# Editing a minibinder against DamX

The starting design is a 93-residue minibinder that rests one helix against a hydrophobic face of its target and pairs its fifth strand with a target strand. The target is the septal ring-binding cell division protein DamX from Micromonosporaceae, possibly just one domain of it.

Target sequence: MTQIMGGNPTAAATESHTPLRLLASSCTQGQCPTVYASSPGKVVVQGYIVSAASAGIDVPEGEMLVEIPSHLLIEAFEKMS

Starting design: MEILVLLIRETDNEQDYDVTVNGKKIRIKARFIRDGGKTRIVATVELDDDDDDDEDDRAEYKLLALAAVLLKLRKNGKLPKDANVIIFFRRKN

Computed backbone of the complex, before any changes:
């Protein structure tokens, strides 16, 4: 099995077990905005993609905006402290 | 962990904050948008420090700073429970 590379969750852990620690999730429908802690000092945010035009932000090519419920970030903060 | 949130500038729909997280300064610009009766907050997190090659803790500090601003907004009655935040990390240069 092995080795489907390229960012497969299992492949992202070729050192294996780079665990994402759940800090906060709004899971009421299976796929949901979520904030994780990853390796020390790093945070992963799963959210909905938002167009630059709808947010009124000039976003450089190659970047994108992510939207999550605001309370989710507060919950994650409480877990990090 | 020590977090200091200072409001620098306020208009009708924008607030600018300097946030210090363990001695590191992070600037956050929050712009309020009402879209279809729902409040969305566009949060631009500006990096004060250009040498983030060694940023093991810096991403965490950025989100801690943003969360602290959101908490302050909640305490001041300015954060609706259903408000979403749009997060943008921007370098100053």
């Amino acid at each position: 099995m092995t080795q489907i590379m390229g960012g497969n969750p299992t492949a992202a852990a070729t050192e294996s077990h780079t665990p994402l620690r759940l800090l906060a999730s709004s899971c009421t429908q299976g796929q949901c905005p979520t904030v994780y802690a990853s390796s020390p000092g790093k945070v992963v945010v799963q959210g909905y993609i938002v167009s630059a035009a709808s947010a009124g932000i000039d976003v450089p090519e190659g970047e994108m905006l992510v939207e999550i419920p605001s309370h989710l970030l507060i919950e994650a903060f409480e877990k990090m402290s | 962990m020590e977090i200091l949130v200072l409001l620098i500038r306020e208009t009708d729909n924008e607030q600018d904050y300097d946030v210090t997280v363990n001695g590191k300064k992070i600037r956050i610009k929050a712009r309020f948008i009402r879209d279809g009766g729902k409040t969305r907050i566009v949060a631009t997190v500006e990096l004060d420090d250009d040498d983030d090659d060694d940023e093991d803790d810096r991403a965490e500090y950025k989100l801690l700073a943003l969360a602290a601003v959101l908490l302050k907004l909640r305490k001041n009655g300015k954060l609706p429970k259903d408000a979403n935040v749009i997060i943008f990390f921007r370098r100053k240069n």

Nothing here is measured in a lab: the structures and all effects on binding are a model's predictions.

The binder's helix covers target L73, I74, F77 and M80, while its fifth strand runs along target residues 65 to 70. Each candidate edits the working design, meaning the best so far. Edited positions always belong to the binder.

## 1. What does A67G + I87F do?

Result: A67->G + I87->F makes predicted binding stronger and becomes the working design.

On the fifth strand, F87 keeps isoleucine's contact with target I68 and also reaches V45 and L73. In the helix, G67 withdraws from target L73 and F77, while binder A68 gains F77. The ring may fill a hydrophobic gap as glycine lets the helix settle, but their effects cannot be separated.

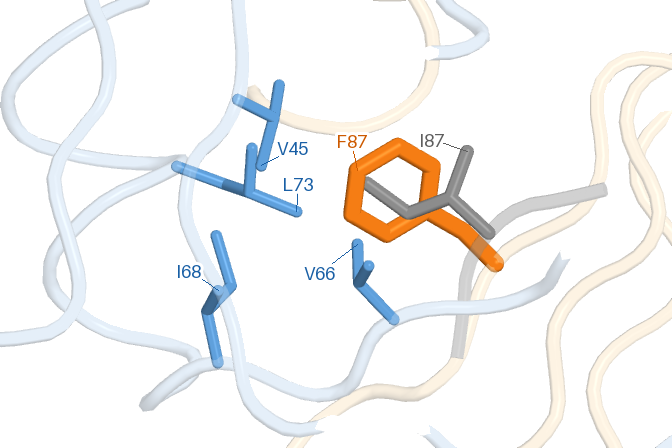
I87->F beside target V45, I68 and L73, with the old side chain gray, the new one orange and target residues blue. The close-ups each come from a single predicted structure, whose polar contacts are dashed; the text counts only contacts that most of the models share.

## 2. How does E60->Y + L66->F fare?

Result: Predicted binding is weaker.

Both helix positions keep their neighbors: target G41 and M80 for Y60, and target L73 for F66. Position 60 loses its backbone hydrogen bond to G41, so the rings seem to add bulk without finding new partners.

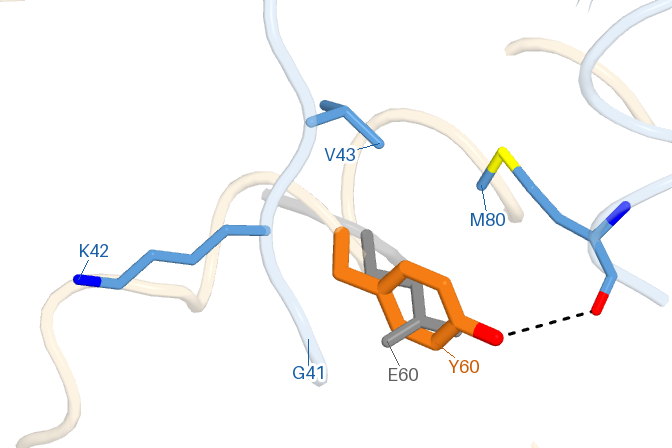
E60->Y near target G41 and M80.

## 3. What comes of G67->A + I86->T?

Result: This candidate is far inferior by the score.

A67 presses on target L73 and F77 again, and binder L63 and A68 lose contacts. On the strand, T86 hydrogen-bonds to target E67 but offers V50 and L65 less hydrophobic surface. Either change could be the costly one.

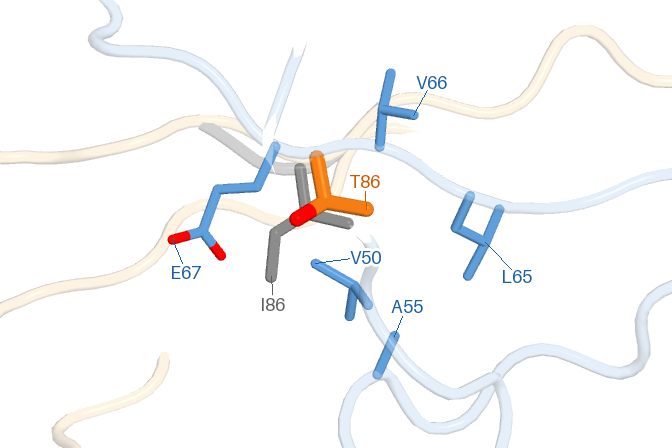
I86->T beside target V50, L65 and E67.

## 4. What happens with V85->I + F88->A?

Result: The pair is expected to enhance affinity, and both edits carry forward.

I85 keeps the strand's backbone bond to target I68 and meets the same I68, S70 and L73 with one more carbon. A88 retains target I57 but gives up P60 and L65. A snugger fit is plausible, though the contacts alone do not explain the gain.

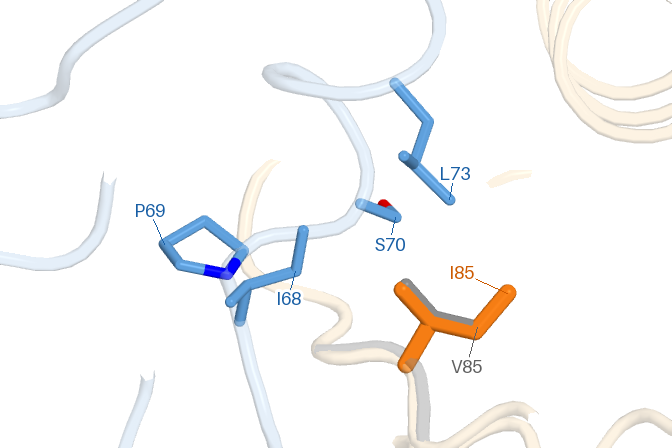
V85->I against target I68, S70 and L73.

## 5. Where does V42->G + A59->W lead?

Result: It is expected to be a weaker binder.

Stripping the side chain from position 42, on the fourth strand, nearly removes its contact with target I57. The large W59 in the helix only grazes target V43, and binder L71 loses target I74 and F77. Packing appears to be given up for little return.

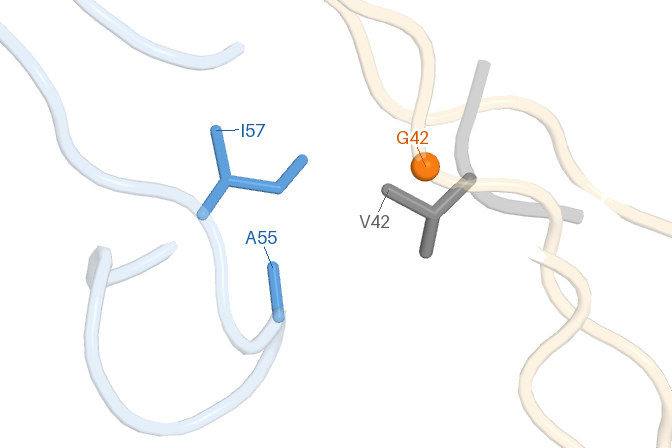
V42->G near target A55 and I57.

## 6. How does G67->F + I85->V compare?

Result: The edits are expected to reduce affinity.

F67 reaches target I74, F77 and E78, but binder I3, E60 and L63 each lose a contact, and V85 stops packing against target I68 and L73. The ring may prop the helix away from its earlier seat.

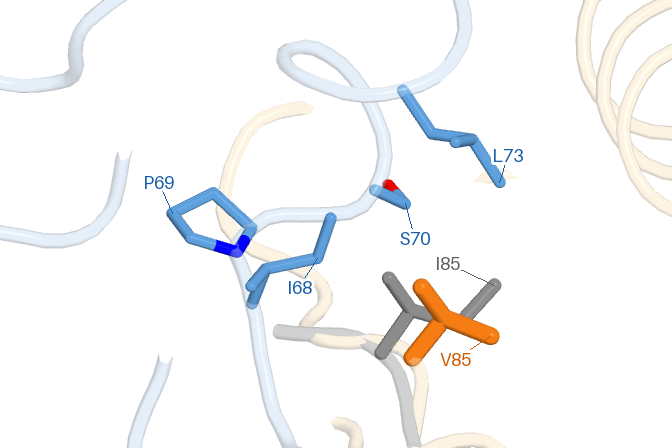
I85->V beside target I68, S70 and L73.

## 7. What does R40->D + A43->R change?

Result: Predicted binding is much weaker.

On the fourth strand, R40 forms a salt bridge with target E67. Aspartate removes it and puts like charges near each other, a likely penalty. R43 does meet target I57, but binder V42 loses that same contact.

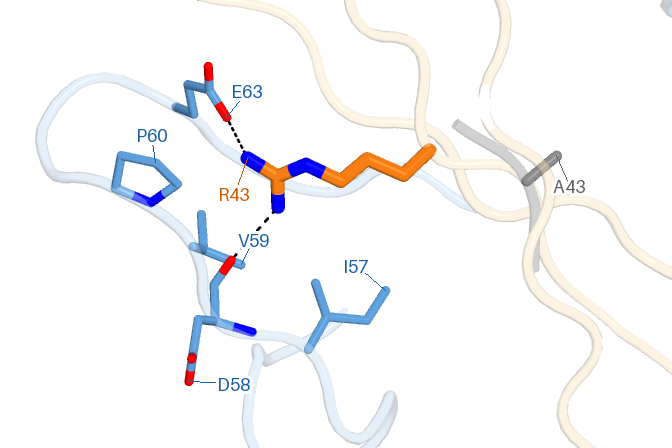
A43->R near target I57, D58 and E63.

## 8. What follows from I3->V + T44->Q?

Result: Predicted binding is about the same, so the working design stays.

On the first strand, the shorter V3 still reaches target F77. On the fourth, Q44 settles against target I57, which threonine only brushes, with no evident net benefit.

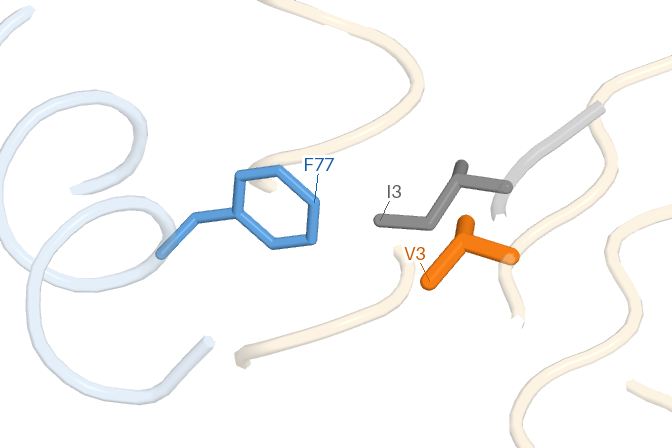
I3->V next to target F77.

## 9. How does M1->L + L63->F turn out?

Result: The candidate is level by the score and is not kept.

In the helix, F63 adds target V35, V45, L73 and A76 to leucine's V43 and M80, and the terminal L1 meets target S81. Binder L71 loses target I74 and F77, however, which may offset the wider reach.

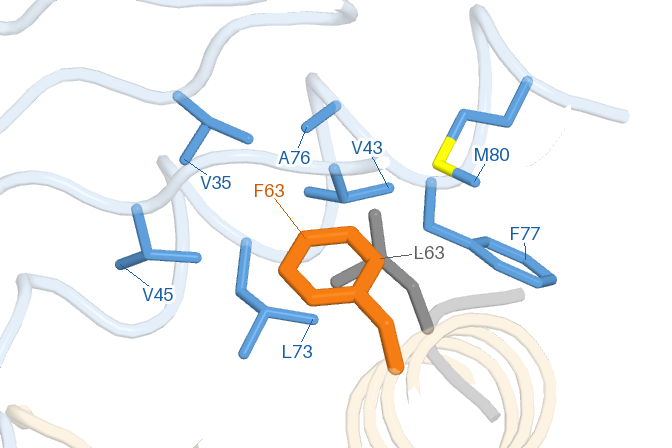
L63->F among target V43, L73, A76 and M80.

## 10. What is the effect of L64->V + L70->Y?

Result: It is expected to be a far weaker binder.

In the working design, helix residue L64 covers target F77 and M80, and L70 covers target L73 and I74. The edited binder cannot be placed reliably, so its contacts are unknown. Valine is shorter and less suited to helices, and tyrosine is larger and more polar; either might disrupt this face.

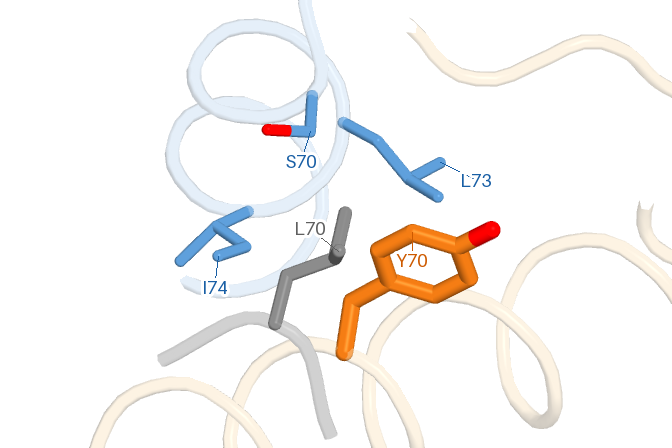
L70->Y with target S70, L73 and I74.

## 11. What about R74->H + I86->G?

Result: This pair is expected to reduce affinity sharply.

G86 has no side chain to lay across target V50, L65 and E67, and glycine tends to loosen strands. In the helix, H74 largely loses arginine's contact with target I74. Both losses probably matter.

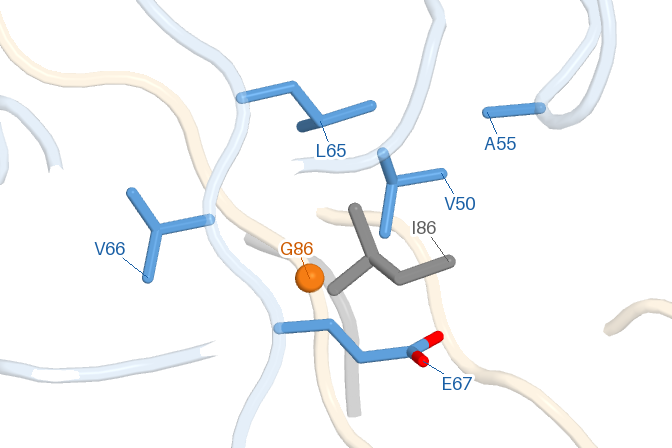
I86->G beside target V50, L65 and E67.

## 12. How does A68->N + A88->I perform?

Result: By the score, it is far inferior.

Polar N68 gives up the helix's close fit to target F77, and binder I3 loses that ring too. I88 finds only target I57, as alanine does. Disturbed hydrophobic packing around F77 is a plausible cause, though neither edit is tested alone.

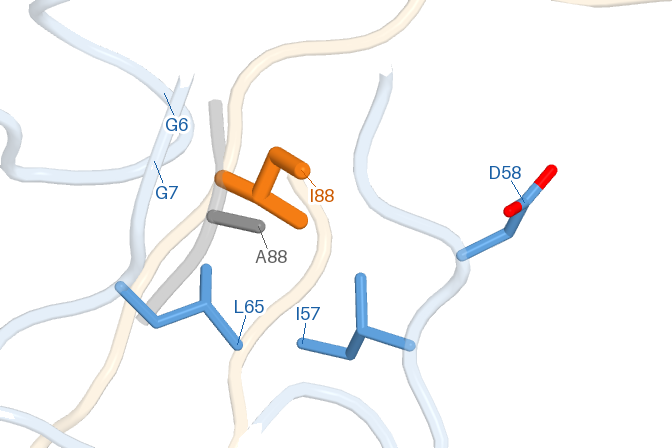
A88->I near target I57 and L65.

## 13. What does A59->L + R90->L bring?

Result: Predicted binding comes out weaker.

On the fifth strand, L90 touches target G62 but cannot replace arginine's hydrogen bond to the target D58 backbone. L59 scarcely reaches target V43, and binder F87 loses target L73. The added hydrophobic surface seems poorly placed.

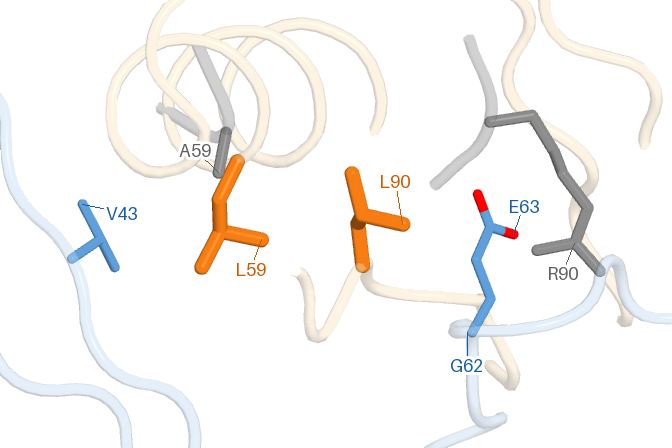
A59->L + R90->L near target V43, G62 and E63, with the old binder laid onto the new pose.

## 14. Where does E60->M + I85->V land?

Result: Expected affinity is essentially unchanged, and neither edit is kept.

M60 adds target V43 but loses the backbone bond to G41. V85 holds all of isoleucine's contacts here, which suggests that F67 is the larger problem in candidate 6.

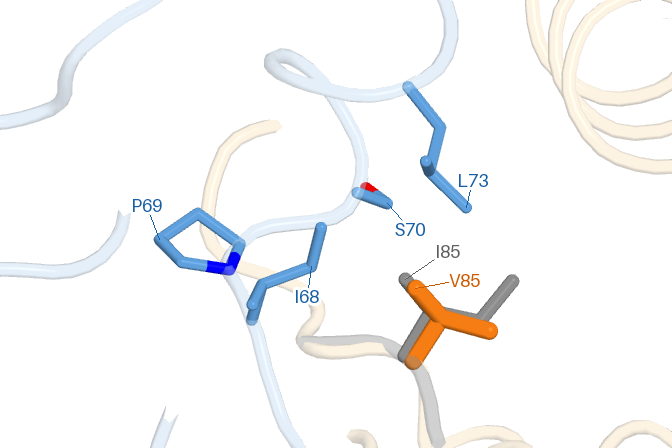
I85->V against target I68, S70 and L73.

## 15. What happens with L63->F + F89->V?

Result: This candidate is superior by the score and becomes the working design.

F63 adds target L73 and A76 while keeping V43 and M80. Where F89 has no lasting contact, V89 sits against target V45 and V66 and forms a backbone bond with M64. Since L63->F brings no net gain in candidate 9, the strand-friendly valine, alone or together with F63, probably makes the difference.

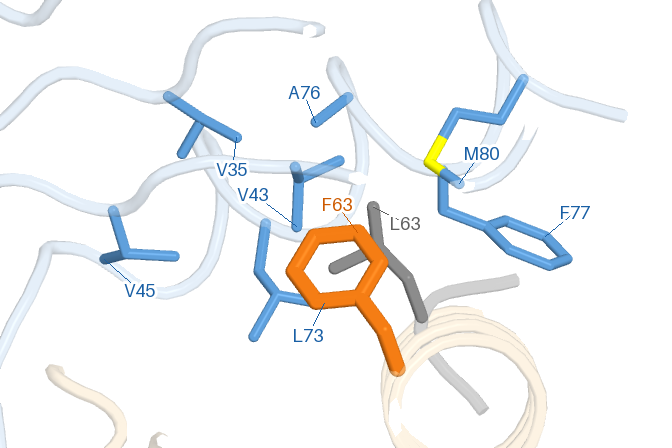
L63->F surrounded by target V43, L73, A76 and M80.

## 16. How does F63->P + L79->I fare?

Result: A weaker binder is expected.

P63 keeps only target V43, abandoning L73, A76 and M80, and proline may also distort the helix. In the loop, I79 slips away from target S70. The salt bridge from binder D56 to target K42 disappears as well.

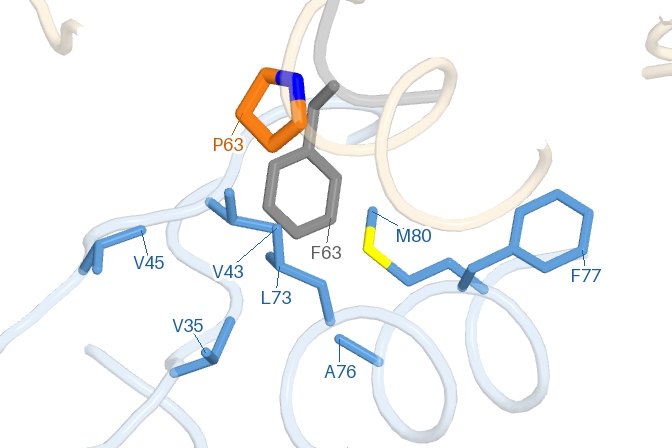
F63->P facing target V43, L73, A76 and M80.

## 17. What comes of A83->Q + F87->V?

Result: The pair is inferior by the score.

Loop residue Q83 preserves the backbone's hydrogen bonds to target S70. V87 stays backbone-bonded to target V66 but loses the ring's packing against V45, V66, I68 and L73. That vacated space is the likelier explanation.

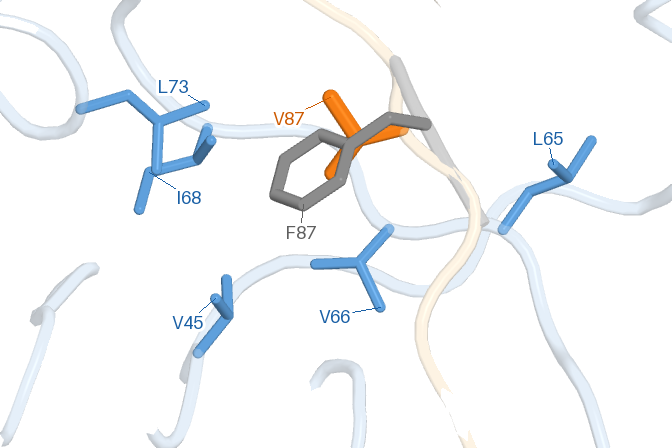
F87->V among target V45, V66, I68 and L73.

## 18. What does R58->K + E60->M do?

Result: Predicted binding holds about steady, and the working design stands.

Neither arginine nor lysine at helix position 58 engages the target consistently. M60 adds target K42 and M80, but binder L64 loses M80, so one contact may simply replace another.

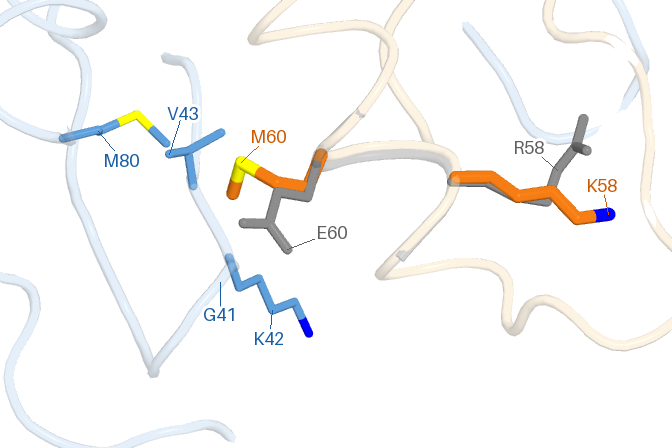
R58->K + E60->M with target G41, K42 and M80.

## 19. How does E60->M + R91->I compare?

Result: It is comparable by the score and is not adopted.

M60 again meets target G41, K42 and M80. In the loop, I91 keeps the backbone bond to target G62 and the contact with M64, adding packing against G62 and E63. These extra contacts bring no clear predicted gain.

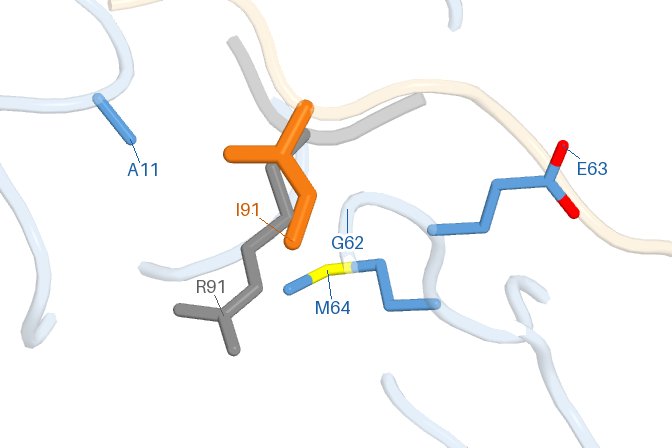
R91->I beside target G62, E63 and M64.

## What DamX wants from a binder

The best design is candidate 15, which carries L63->F + A67->G + V85->I + I87->F + F88->A + F89->V. Its predicted binding is far stronger than the starting design's, and its interface is modelled with confidence.

Final design: MEILVLLIRETDNEQDYDVTVNGKKIRIKARFIRDGGKTRIVATVELDDDDDDDEDDRAEYKFLALGAVLLKLRKNGKLPKDANIIFAVRRKN

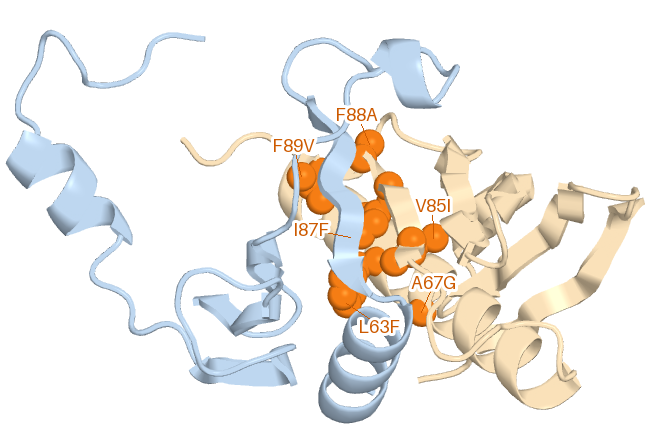
The final complex, with the target pale blue, the binder pale orange and side chains that differ from the start as orange spheres.

Because edits come in pairs, preferences at single positions are inferences. On the binder's helix, the predictions favor a hydrophobic face over target L73, I74, F77 and M80: phenylalanine or leucine at 63, leucines at 64 and 70, and small residues between them, glycine at 67 and alanine at 68.

Along the fifth strand and its flanking loops, they favor backbone pairing with target G62, M64, V66, I68 and S70. The preferred binder side chains are isoleucine or valine at 85, isoleucine at 86, phenylalanine at 87, alanine at 88 and valine at 89. Nearby, binder R40 supplies a positive charge for target E67, and V42 covers target A55 and I57.

The predictions argue against bulk at binder 59 or 67, proline at 63, polar residues at 68 or 86, an acid at 40, and trimming 42, 86 or 87. Extra contacts at 44, 60 and 91 earn little, so a new contact is worth weighing against whatever it displaces.